Fitting an antibody to a FeoA-like domain

How can an antibody cover exposed leucines and prolines while also accommodating the acids, amides and arginine that lie among them? Nonpolar groups favor burial, whereas polar ones need a new partner when they give up water. This site, on a ferrous iron transporter FeoA-like domain-containing protein from Verrucomicrobiota, spreads both kinds across strands, loops and a helix.

Target sequence: MSPQPDLPTTLRKAQIGENLQLLQLDGEPAFCQRLREMGLCESVCLRKVSDGACLICLVRGVRLALSRRLADKIIVTSHSTNGAV

Starting antibody Fv: VH: EVQLQESGPSLVKPSQTLSLTCSVTGDSVTNDSWSWIRKFPGNKLEYMGYIDYGGGIYYHPSLKSRISITRDTSKNQYYLQLNSVTTEDTATYYCASLQTAVWGAGTTVTVSS VL: DIVLTQSPATLSVTPGDSVSLSCRASQSIRYYLHWYQQKSHESPRLLIKYVNLLQSGIPSRFSGSGSGTDFTLSINSVETEDFGMYFCQQSKTKPYTFGGGTKLEIK

Predicted complex (target, then binder):
């Protein structure tokens, strides 16, 4: 089975441990603005840490707990380790 | 539910300024980025520019010298100004939300003597 | 500026046919490719963003594929409500640009 192209997915579907980049917030505008104020803004790098009762991600050294429903509205892509900072 | 409605003149004379208003309902204009897009006769679309949720501005380079996009948070509106129009600015003008990808119904503007 | 070339310009089909619409970019836009539909007397509607992410309320007969410079919008079993214009749009590099459109019409 050939690997799929590196296409965007949701944070909910991303693999645990994967380094990710936030492409877009797909929720209600007012709610998305609150997420940006918390550090979940476009282009930010994050790592998915766990996917239990709530999804835990690491953003700029801070652990954030997100509902699975919210994670379905966060569009992400794989963050390249080559040349990454 | 976010809704957008364009308003303004349907006819503008060459060399005048085209001024359009987009009225936003269902959300605050400060919660999104808002764009202007136009569709020329012949179905060609041009992304003219946007104003982001922080008030930052982007203009298409070919329009930069004569375009202005502004917003009024108290009226929940944003605006397009296009100076020194010619017949080649005849188009249907749309306002649109970048976040939700909702577009207004569009307003047709004809530039003619 | 990144030029998006859509083909064919017009596609005439019978309801029930499956079709593919092409969008080619003049340089790589990776996955920053989006598809819009515009029916007569309506404003454009976003169908798919980032190549293959189907928007809420869009029928599952629509799908997208591709990467880099070559992209495809597929409609499995075209319905009468699907006739209209289809545009691709890129958001990789400013100025953001649209393709010239494909008109899907009844045969």
């Amino acid at each position: 089975m050939s690997p799929q192209p590196d296409l965007p997915t949701t944070l909910r579907k991303a693999q645990i441990g994967e380094n990710l980049q936030l492409l877009q917030l797909d929720g209600e505008p007012a709610f998305c603005q609150r997420l940006r104020e918390m550090g979940l803004c476009e282009s930010v790098c994050l790592r998915k840490v766990s996917d239990g009762a709530c999804l835990i991600c690491l953003v700029r050294g801070v652990r954030l707990a997100l509902s699975r429903r919210l994670a379905d509205k966060i569009i992400v892509t794989s963050h390249s380790t080559n040349g990454a900072v | 539910e976010v809704q957008l409605q364009e308003s303004g003149p349907s006819l503008v004379k060459p060399s005048q300024t085209l001024s359009l208003t987009c009225s936003v309902t269902g959300d605050s204009v400060t919660n999104d980025s808002w764009s202007w897009i136009r569709k020329f006769p012949g179905n060609k679309l041009e992304y003219m520019g946007y104003i982001d949720y922080g008030g930052g501005i982007y203009y298409h380079p070919s329009l930069k010298s004569r375009i202005s996009i502004t917003r009024d948070t108290s009226k929940n509106q944003y605006y397009l100004q296009l100076n020194s129009v010619t017949t080649e600015d005849t188009a249907t003008y749309y306002c649109a939300s970048l976040q939700t990808a909702v577009w207004g119904a569009g307003t047709t503007v004809t530039v003619s003597s | 500026d990144i030029v998006l070339t859509q083909s064919p310009a017009t596609l005439s089909v019978t309801p029930g046919d499956s079709v593919s619409l092409s969008c080619r970019a003049s340089q790589s836009i990776r996955y920053y490719l989006h598809w819009y539909q515009q029916k007569s007397h309506e404003s454009p509607r976003l169908l798919i963003k980032y190549v293959n992410l189907l928007q809420s309320g869009i029928p599952s007969r629509f799908s997208g594929s591709g990467s880099g410079t070559d992209f495809t919008l597929s409609i499995n079993s075209v319905e009468t409500e699907d006739f209209g214009m289809y545009f691709c749009q890129q958001s990789k590099t400013k100025p953001y640009t649209f393709g010239g459109g494909t008109k899907l019409e009844i045969k």

All structures and binding outcomes here are computed, and none has been checked by experiment. Residues are numbered sequentially along each chain, not by an antibody convention.

At the start, the light chain covers target Leu7, Pro8 and the strand residues around Leu23. The heavy chain meets the target helix from Pro29 to Arg36. Each mutant is made from, and compared with, the best design so far, called the template.

Heavy-chain Asn31Phe + light-chain Tyr50Val is predicted to diminish binding. In the template, the CDR-H1 asparagine rests on target Pro29 and Ala30, and the CDR-L2 tyrosine spans target Pro8, Leu23 and Gln24. The mutant cannot be placed reliably. Valine may be too short to replace the ring, although either mutation could be responsible.

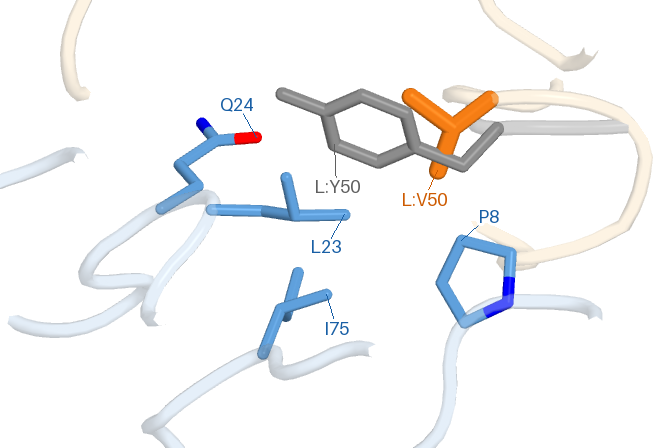
Light-chain Tyr50Val is overlaid on the template's pose, with the old side chain gray, the new one orange, and target Pro8, Leu23, Gln24 and Ile75 blue. These views use one predicted model apiece and draw its polar contacts as dashes; some don't hold up in repeat predictions, and the text doesn't count them.

Heavy-chain Asn31Ser + light-chain Tyr50Glu also diminishes predicted binding, and yields no dependable structure. Serine offers less surface to target Pro29 and Ala30, while glutamate brings a charge to where the ring covered target Pro8 and Leu23. Burying a carboxylate against hydrocarbon is generally costly, which may contribute here.

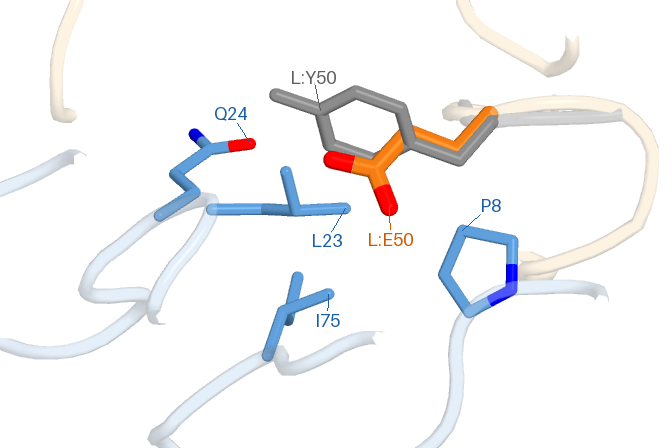
Light-chain Tyr50Glu is superimposed on the template's pose beside target Pro8, Leu23, Gln24 and Ile75.

On its own, light-chain Lys49Leu is expected to diminish binding. This framework lysine forms a salt bridge with target Asp26 and a hydrogen bond with target Gln24. Leucine's position is uncertain, but its side chain can make neither interaction, so the loss of polar pairing is a likely cause.

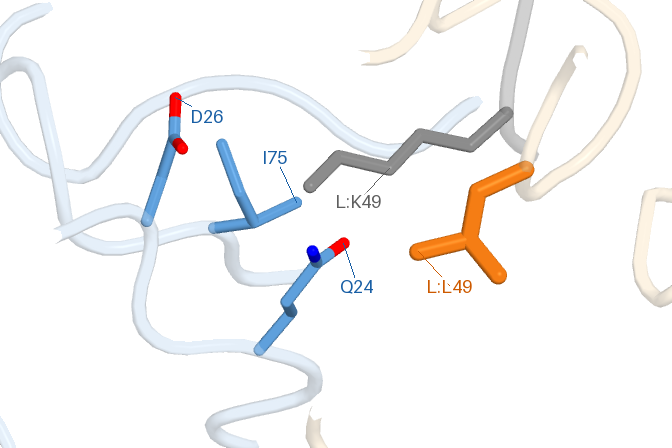
Light-chain Lys49Leu is shown with target Gln24, Asp26 and Ile75.

Light-chain Asn52Gln is predicted to boost binding. The CDR-L2 asparagine only grazes target Leu7 and Pro8, whereas glutamine, longer by a methylene, packs against Leu7. Elsewhere, heavy-chain Asp32 meets target Pro29 and light-chain Tyr32 meets target Leu23. The added packing apparently outweighs two drawbacks: light-chain Lys49 loses its hydrogen bond to target Gln24, and heavy-chain Asp27 approaches the similarly charged target Glu28. This mutant becomes the template.

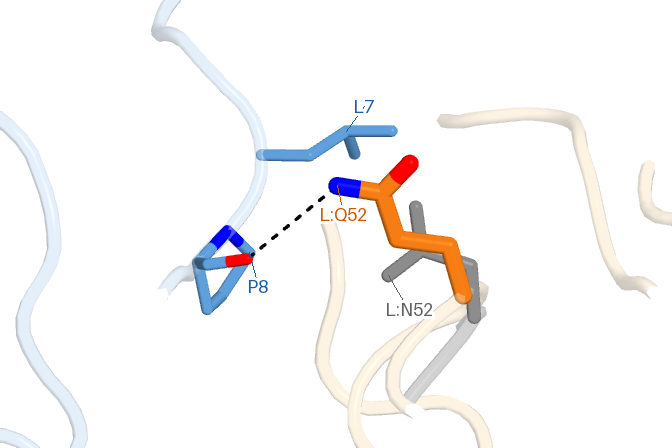
Light-chain Asn52Gln appears beside target Leu7 and Pro8.

With heavy-chain Asp32Trp + light-chain Gln52Trp, predicted binding diminishes sharply. The replaced residues lie against target Pro29 and Leu7, respectively, and no trustworthy pose emerges for the tryptophans. Those target residues are nonpolar, but an indole may be too large for one or both spaces.

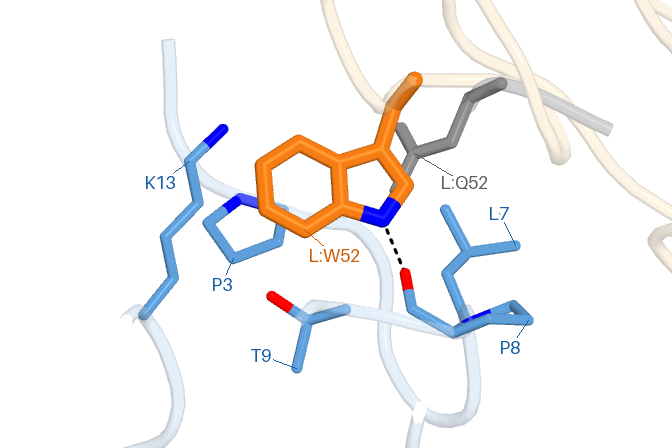
Light-chain Gln52Trp is drawn with target Pro3, Leu7, Pro8, Thr9 and Lys13.

Heavy-chain Asn31Ser + Gln99Leu is predicted to diminish binding greatly. In CDR-H3, Gln99 hydrogen-bonds to target Arg36 and the backbone of target Leu25, while packing against target Pro29 and Cys32. Leucine is similar in size but lacks the amide for those bonds. The mutant's contacts are unresolved, and shortening heavy-chain Asn31 beside the helix may also matter.

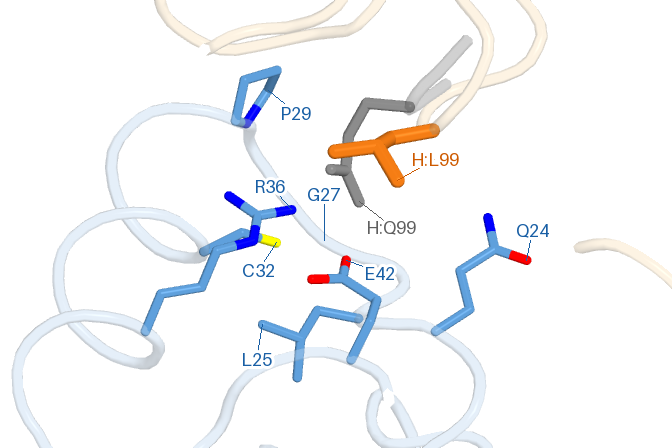
Heavy-chain Gln99Leu is shown among target residues including Leu25, Pro29, Cys32 and Arg36.

Heavy-chain Gln99Gly + light-chain Gln55Glu diminishes computed binding and leaves the pose uncertain. Glycine removes the side chain that links target Leu25 and Arg36. The CDR-L2 glutamine only brushes target Asp26, but making it an acid could introduce repulsion.

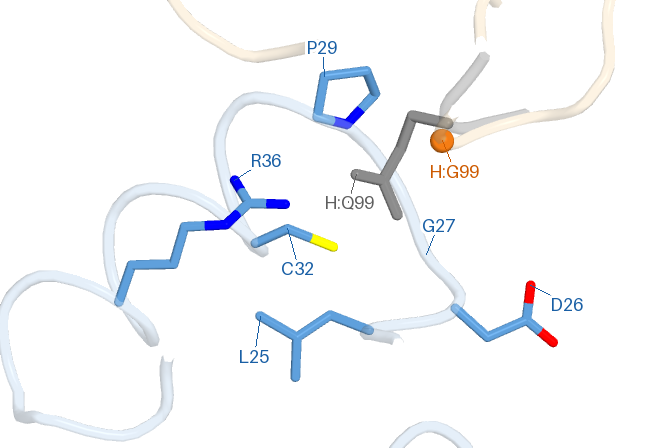
Heavy-chain Gln99Gly appears with target Leu25, Asp26, Gly27, Pro29, Cys32 and Arg36.

For heavy-chain Tyr53Ile + light-chain Val51Tyr, the prediction is greatly diminished binding. The CDR-H2 tyrosine lies against target Arg36, and the CDR-L2 valine against target Leu7. With no credible model of the new complex, lost reach at the first position and crowding at the second both remain possible.

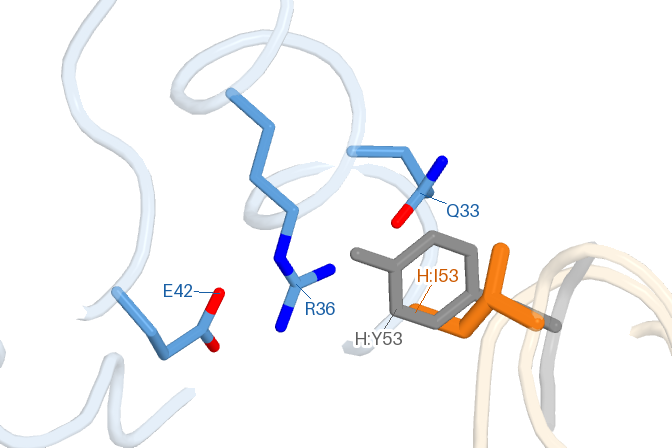
Heavy-chain Tyr53Ile is laid onto the template's pose near target Gln33, Arg36 and Glu42.

Heavy-chain Gln99Gly alone is predicted to diminish binding, again without a reliable pose. The glycine is thus unfavorable even without the earlier light-chain glutamate. This supports the inference that the glutamine's packing and its hydrogen bonds to target Leu25 and Arg36 help anchor CDR-H3, though added loop flexibility could also play a part.

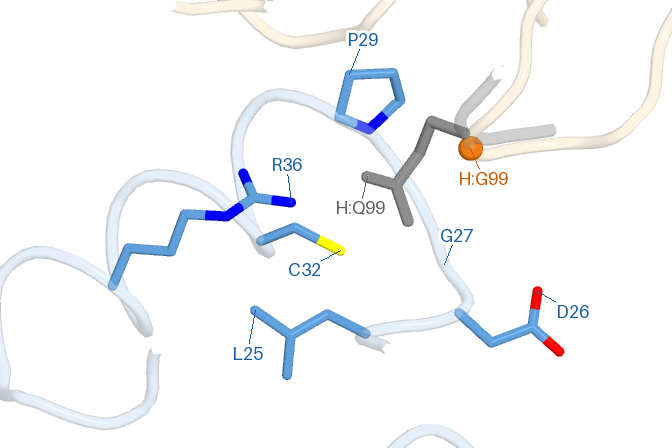
The single mutation heavy-chain Gln99Gly is drawn near target Leu25, Pro29, Cys32 and Arg36.

Heavy-chain Asp32Thr + light-chain Tyr31Thr strongly diminishes modelled binding. The aspartate touches target Pro29, and the CDR-L1 tyrosine stretches over target Pro8, Leu23 and Thr77. Neither threonine can be located with confidence. A small branched residue probably cannot cover what the ring did, but its effect is not separable from the heavy-chain change.

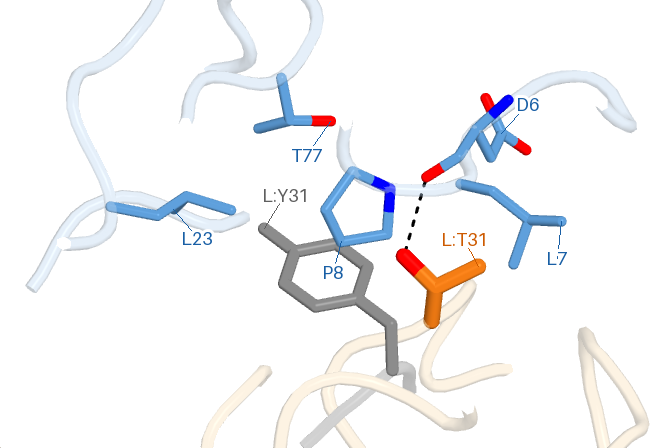
Light-chain Tyr31Thr is shown with target Asp6, Leu7, Pro8, Leu23 and Thr77.

Heavy-chain Asn31Tyr + Tyr53Arg is predicted to boost binding greatly. The new tyrosine keeps contact with target Pro29 and Ala30 and extends to Gln33. The arginine still packs against target Arg36, despite their like charges, and reaches target Glu42 in a salt bridge that may offset the repulsion. Heavy-chain Val2 also gains a backbone hydrogen bond to target Glu28, and heavy-chain Asp27 meets target Ala30, while light-chain Tyr32 leaves target Leu23. Both mutations enter the template, with the credit belonging to the pair.

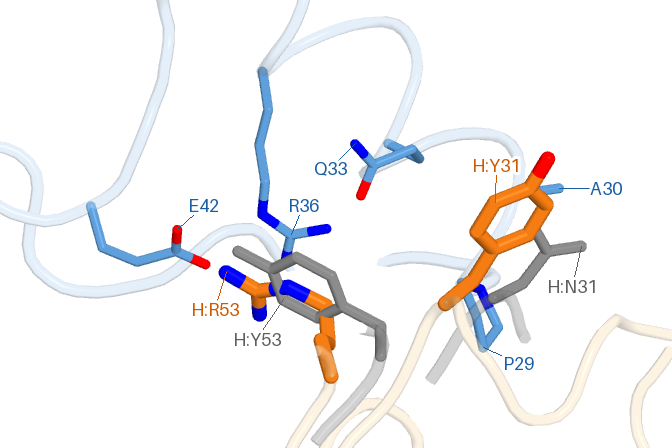
Heavy-chain Asn31Tyr + Tyr53Arg appears with target Pro29, Ala30, Gln33, Arg36 and Glu42.

Light-chain Tyr50Trp is expected to diminish binding. Like the template's tyrosine, tryptophan covers target Pro8, Leu23, Gln24 and Ile75 and hydrogen-bonds to Gln24. Neighboring light-chain Lys49 trades its contact with target Ile75 for a hydrogen bond to target Gln24. Such similar contacts do not readily explain the decline.

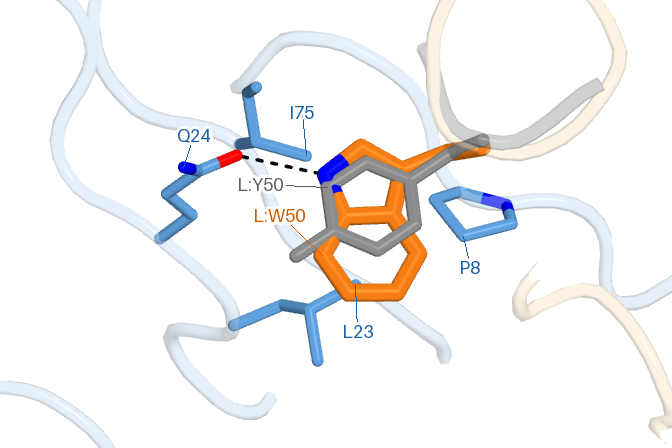
Light-chain Tyr50Trp is drawn against target Pro8, Leu23, Gln24 and Ile75.

In light-chain Tyr31Phe + Tyr50Trp, predicted binding is likewise diminished. Phenylalanine touches target Leu23 as well as Pro8, but the tryptophan no longer packs against target Gln24 or Ile75, although the hydrogen bond survives. The heavy chain also loses the bond from Val2 to target Glu28 and the contact of Asp32 with target Pro29. A local gain can evidently come with losses across the interface.

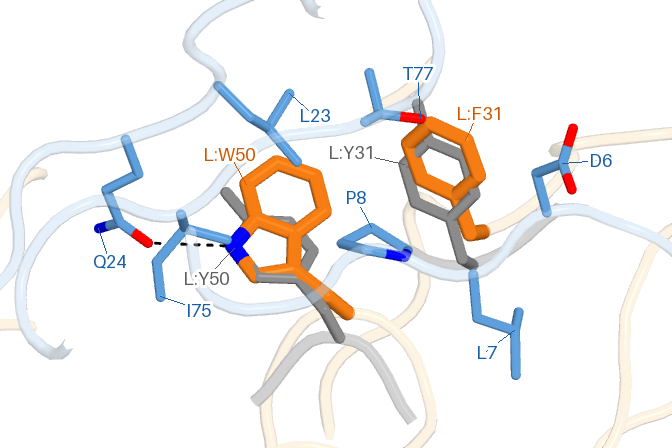
Light-chain Tyr31Phe + Tyr50Trp is shown near target Pro8, Leu23, Gln24, Ile75 and Thr77.

Heavy-chain Tyr31Gly diminishes computed binding. Where tyrosine covered target Pro29, Ala30 and Gln33, glycine hardly reaches Pro29, and the bond from heavy-chain Val2 to target Glu28 disappears. This position seems to need a side chain against the helix.

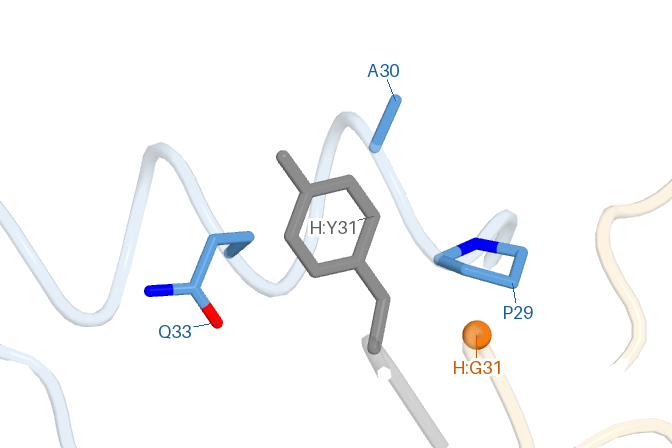
Heavy-chain Tyr31Gly appears beside target Pro29, Ala30 and Gln33.

Heavy-chain Tyr31Asn + light-chain Gln52His is predicted to boost binding. The restored asparagine touches target Pro29, Ala30 and Gln33, just as tyrosine did. Histidine keeps the hydrogen bond that the template's glutamine makes to the backbone of target Pro8, and adds packing against target Leu7, a dual role suited to a small polar ring. Heavy-chain Arg53 gains a hydrogen bond to target Gln33. Both mutations are carried forward. The tyrosine's dispensability suggests that the arginine mattered more in the earlier pair, though no mutant isolates it.

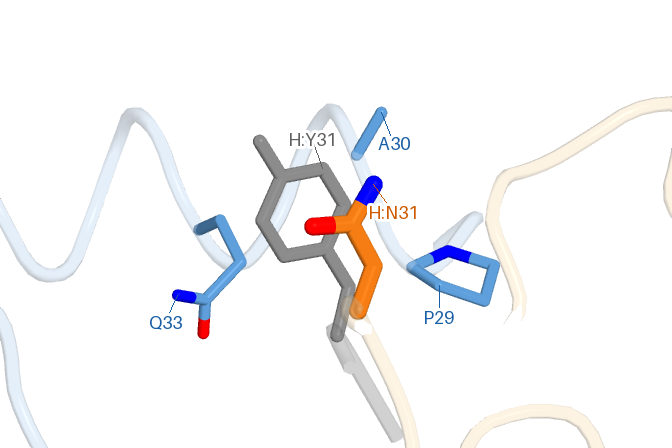
Heavy-chain Tyr31Asn is drawn with target Pro29, Ala30 and Gln33.

Heavy-chain Asp27His + light-chain Leu53Trp is expected to diminish binding severely. Although close to target Glu28, the CDR-H1 aspartate packs against target Pro29 and Ala30 and hydrogen-bonds to the latter's backbone. The CDR-L2 leucine fits against target Pro8 and Ile75. The mutant has no convincing pose, so a lost bond and an oversized indole are only candidate explanations.

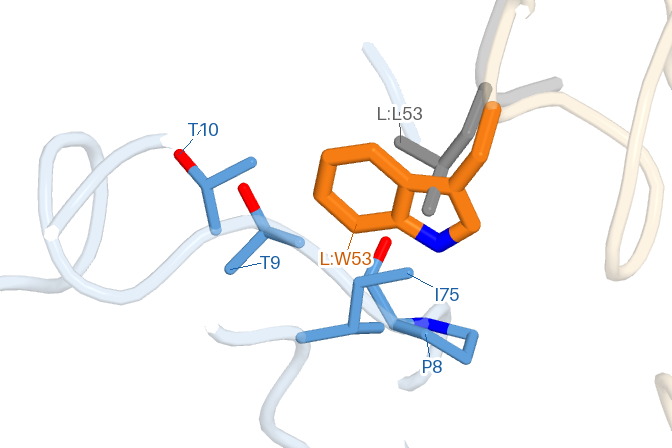
Light-chain Leu53Trp is overlaid on the template's pose with target Pro8, Thr9, Thr10 and Ile75.

Heavy-chain Asp27Ser diminishes predicted binding. Serine removes the like charge near target Glu28 but retains only the contact with target Pro29. Heavy-chain Glu1 and Val2 also lose their hold on target Glu28. A carboxylate suits the free backbone NH groups at the start of a helix, and that benefit plausibly exceeds the cost of the nearby acid.

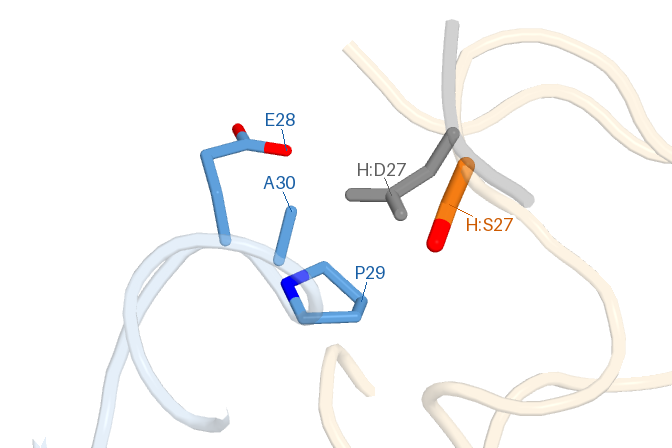
Heavy-chain Asp27Ser is shown beside target Glu28, Pro29 and Ala30.

Heavy-chain Gln99Lys + light-chain Tyr50Phe is predicted to diminish binding by a wide margin. Lysine forms a salt bridge with target Glu42, but gives up glutamine's hydrogen bonds and packing and puts a positive charge near target Arg36. Phenylalanine preserves tyrosine's packing while losing the hydrogen bond to target Gln24. The new salt bridge apparently cannot repay these combined losses.

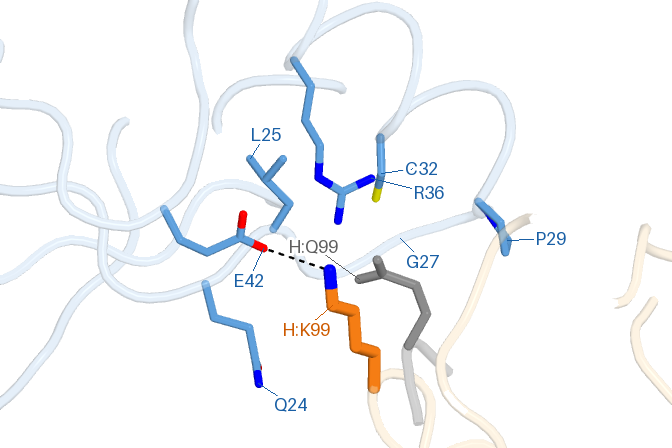
Heavy-chain Gln99Lys appears among target residues including Leu25, Pro29, Cys32, Arg36 and Glu42.

The best design overall differs from the start by heavy-chain Tyr53Arg + light-chain Asn52His. Its interface is modelled with confidence, and its predicted binding is far stronger than the starting antibody's.

Final sequences: VH: EVQLQESGPSLVKPSQTLSLTCSVTGDSVTNDSWSWIRKFPGNKLEYMGYIDRGGGIYYHPSLKSRISITRDTSKNQYYLQLNSVTTEDTATYYCASLQTAVWGAGTTVTVSS VL: DIVLTQSPATLSVTPGDSVSLSCRASQSIRYYLHWYQQKSHESPRLLIKYVHLLQSGIPSRFSGSGSGTDFTLSINSVETEDFGMYFCQQSKTKPYTFGGGTKLEIK

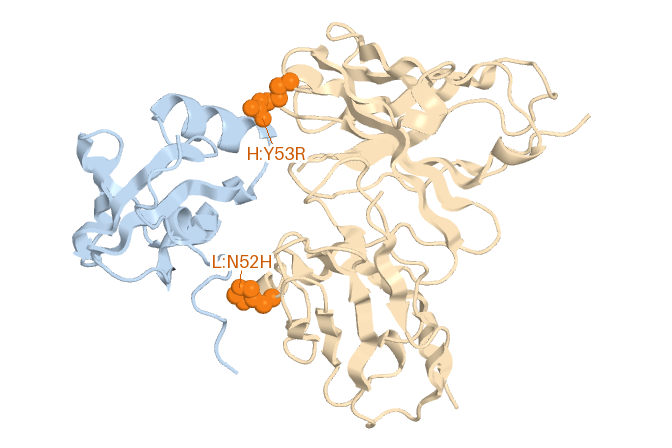
The final complex shows the target in pale blue and the antibody in pale orange, with heavy-chain Arg53 and light-chain His52 as orange spheres.

Along the target helix, the predictions favor polar side chains that both pack and hydrogen-bond. Heavy-chain Gln99 links the target's Leu25 backbone to Arg36, and heavy-chain Asp27 engages the backbone of target Ala30, with heavy-chain Asn31 supplying enough packing alongside. Heavy-chain Arg53 lies against target Arg36 and bonds to target Gln33; its earlier salt bridge is not among the final contacts.

Over the target's strands and N-terminal loop, the predictions favor light-chain tyrosines at 31 and 50, aliphatic residues at 51 and 53, a histidine at 52 that reaches target Leu7 and Pro8, and Lys49 opposite target Asp26. They argue against stripping contact residues to glycine, replacing the light-chain tyrosines with small or acidic residues, and adding tryptophan bulk, though much of that evidence comes from paired mutations. They also favor tolerating a nearby like charge when the side chain carrying it packs well and makes a hydrogen bond.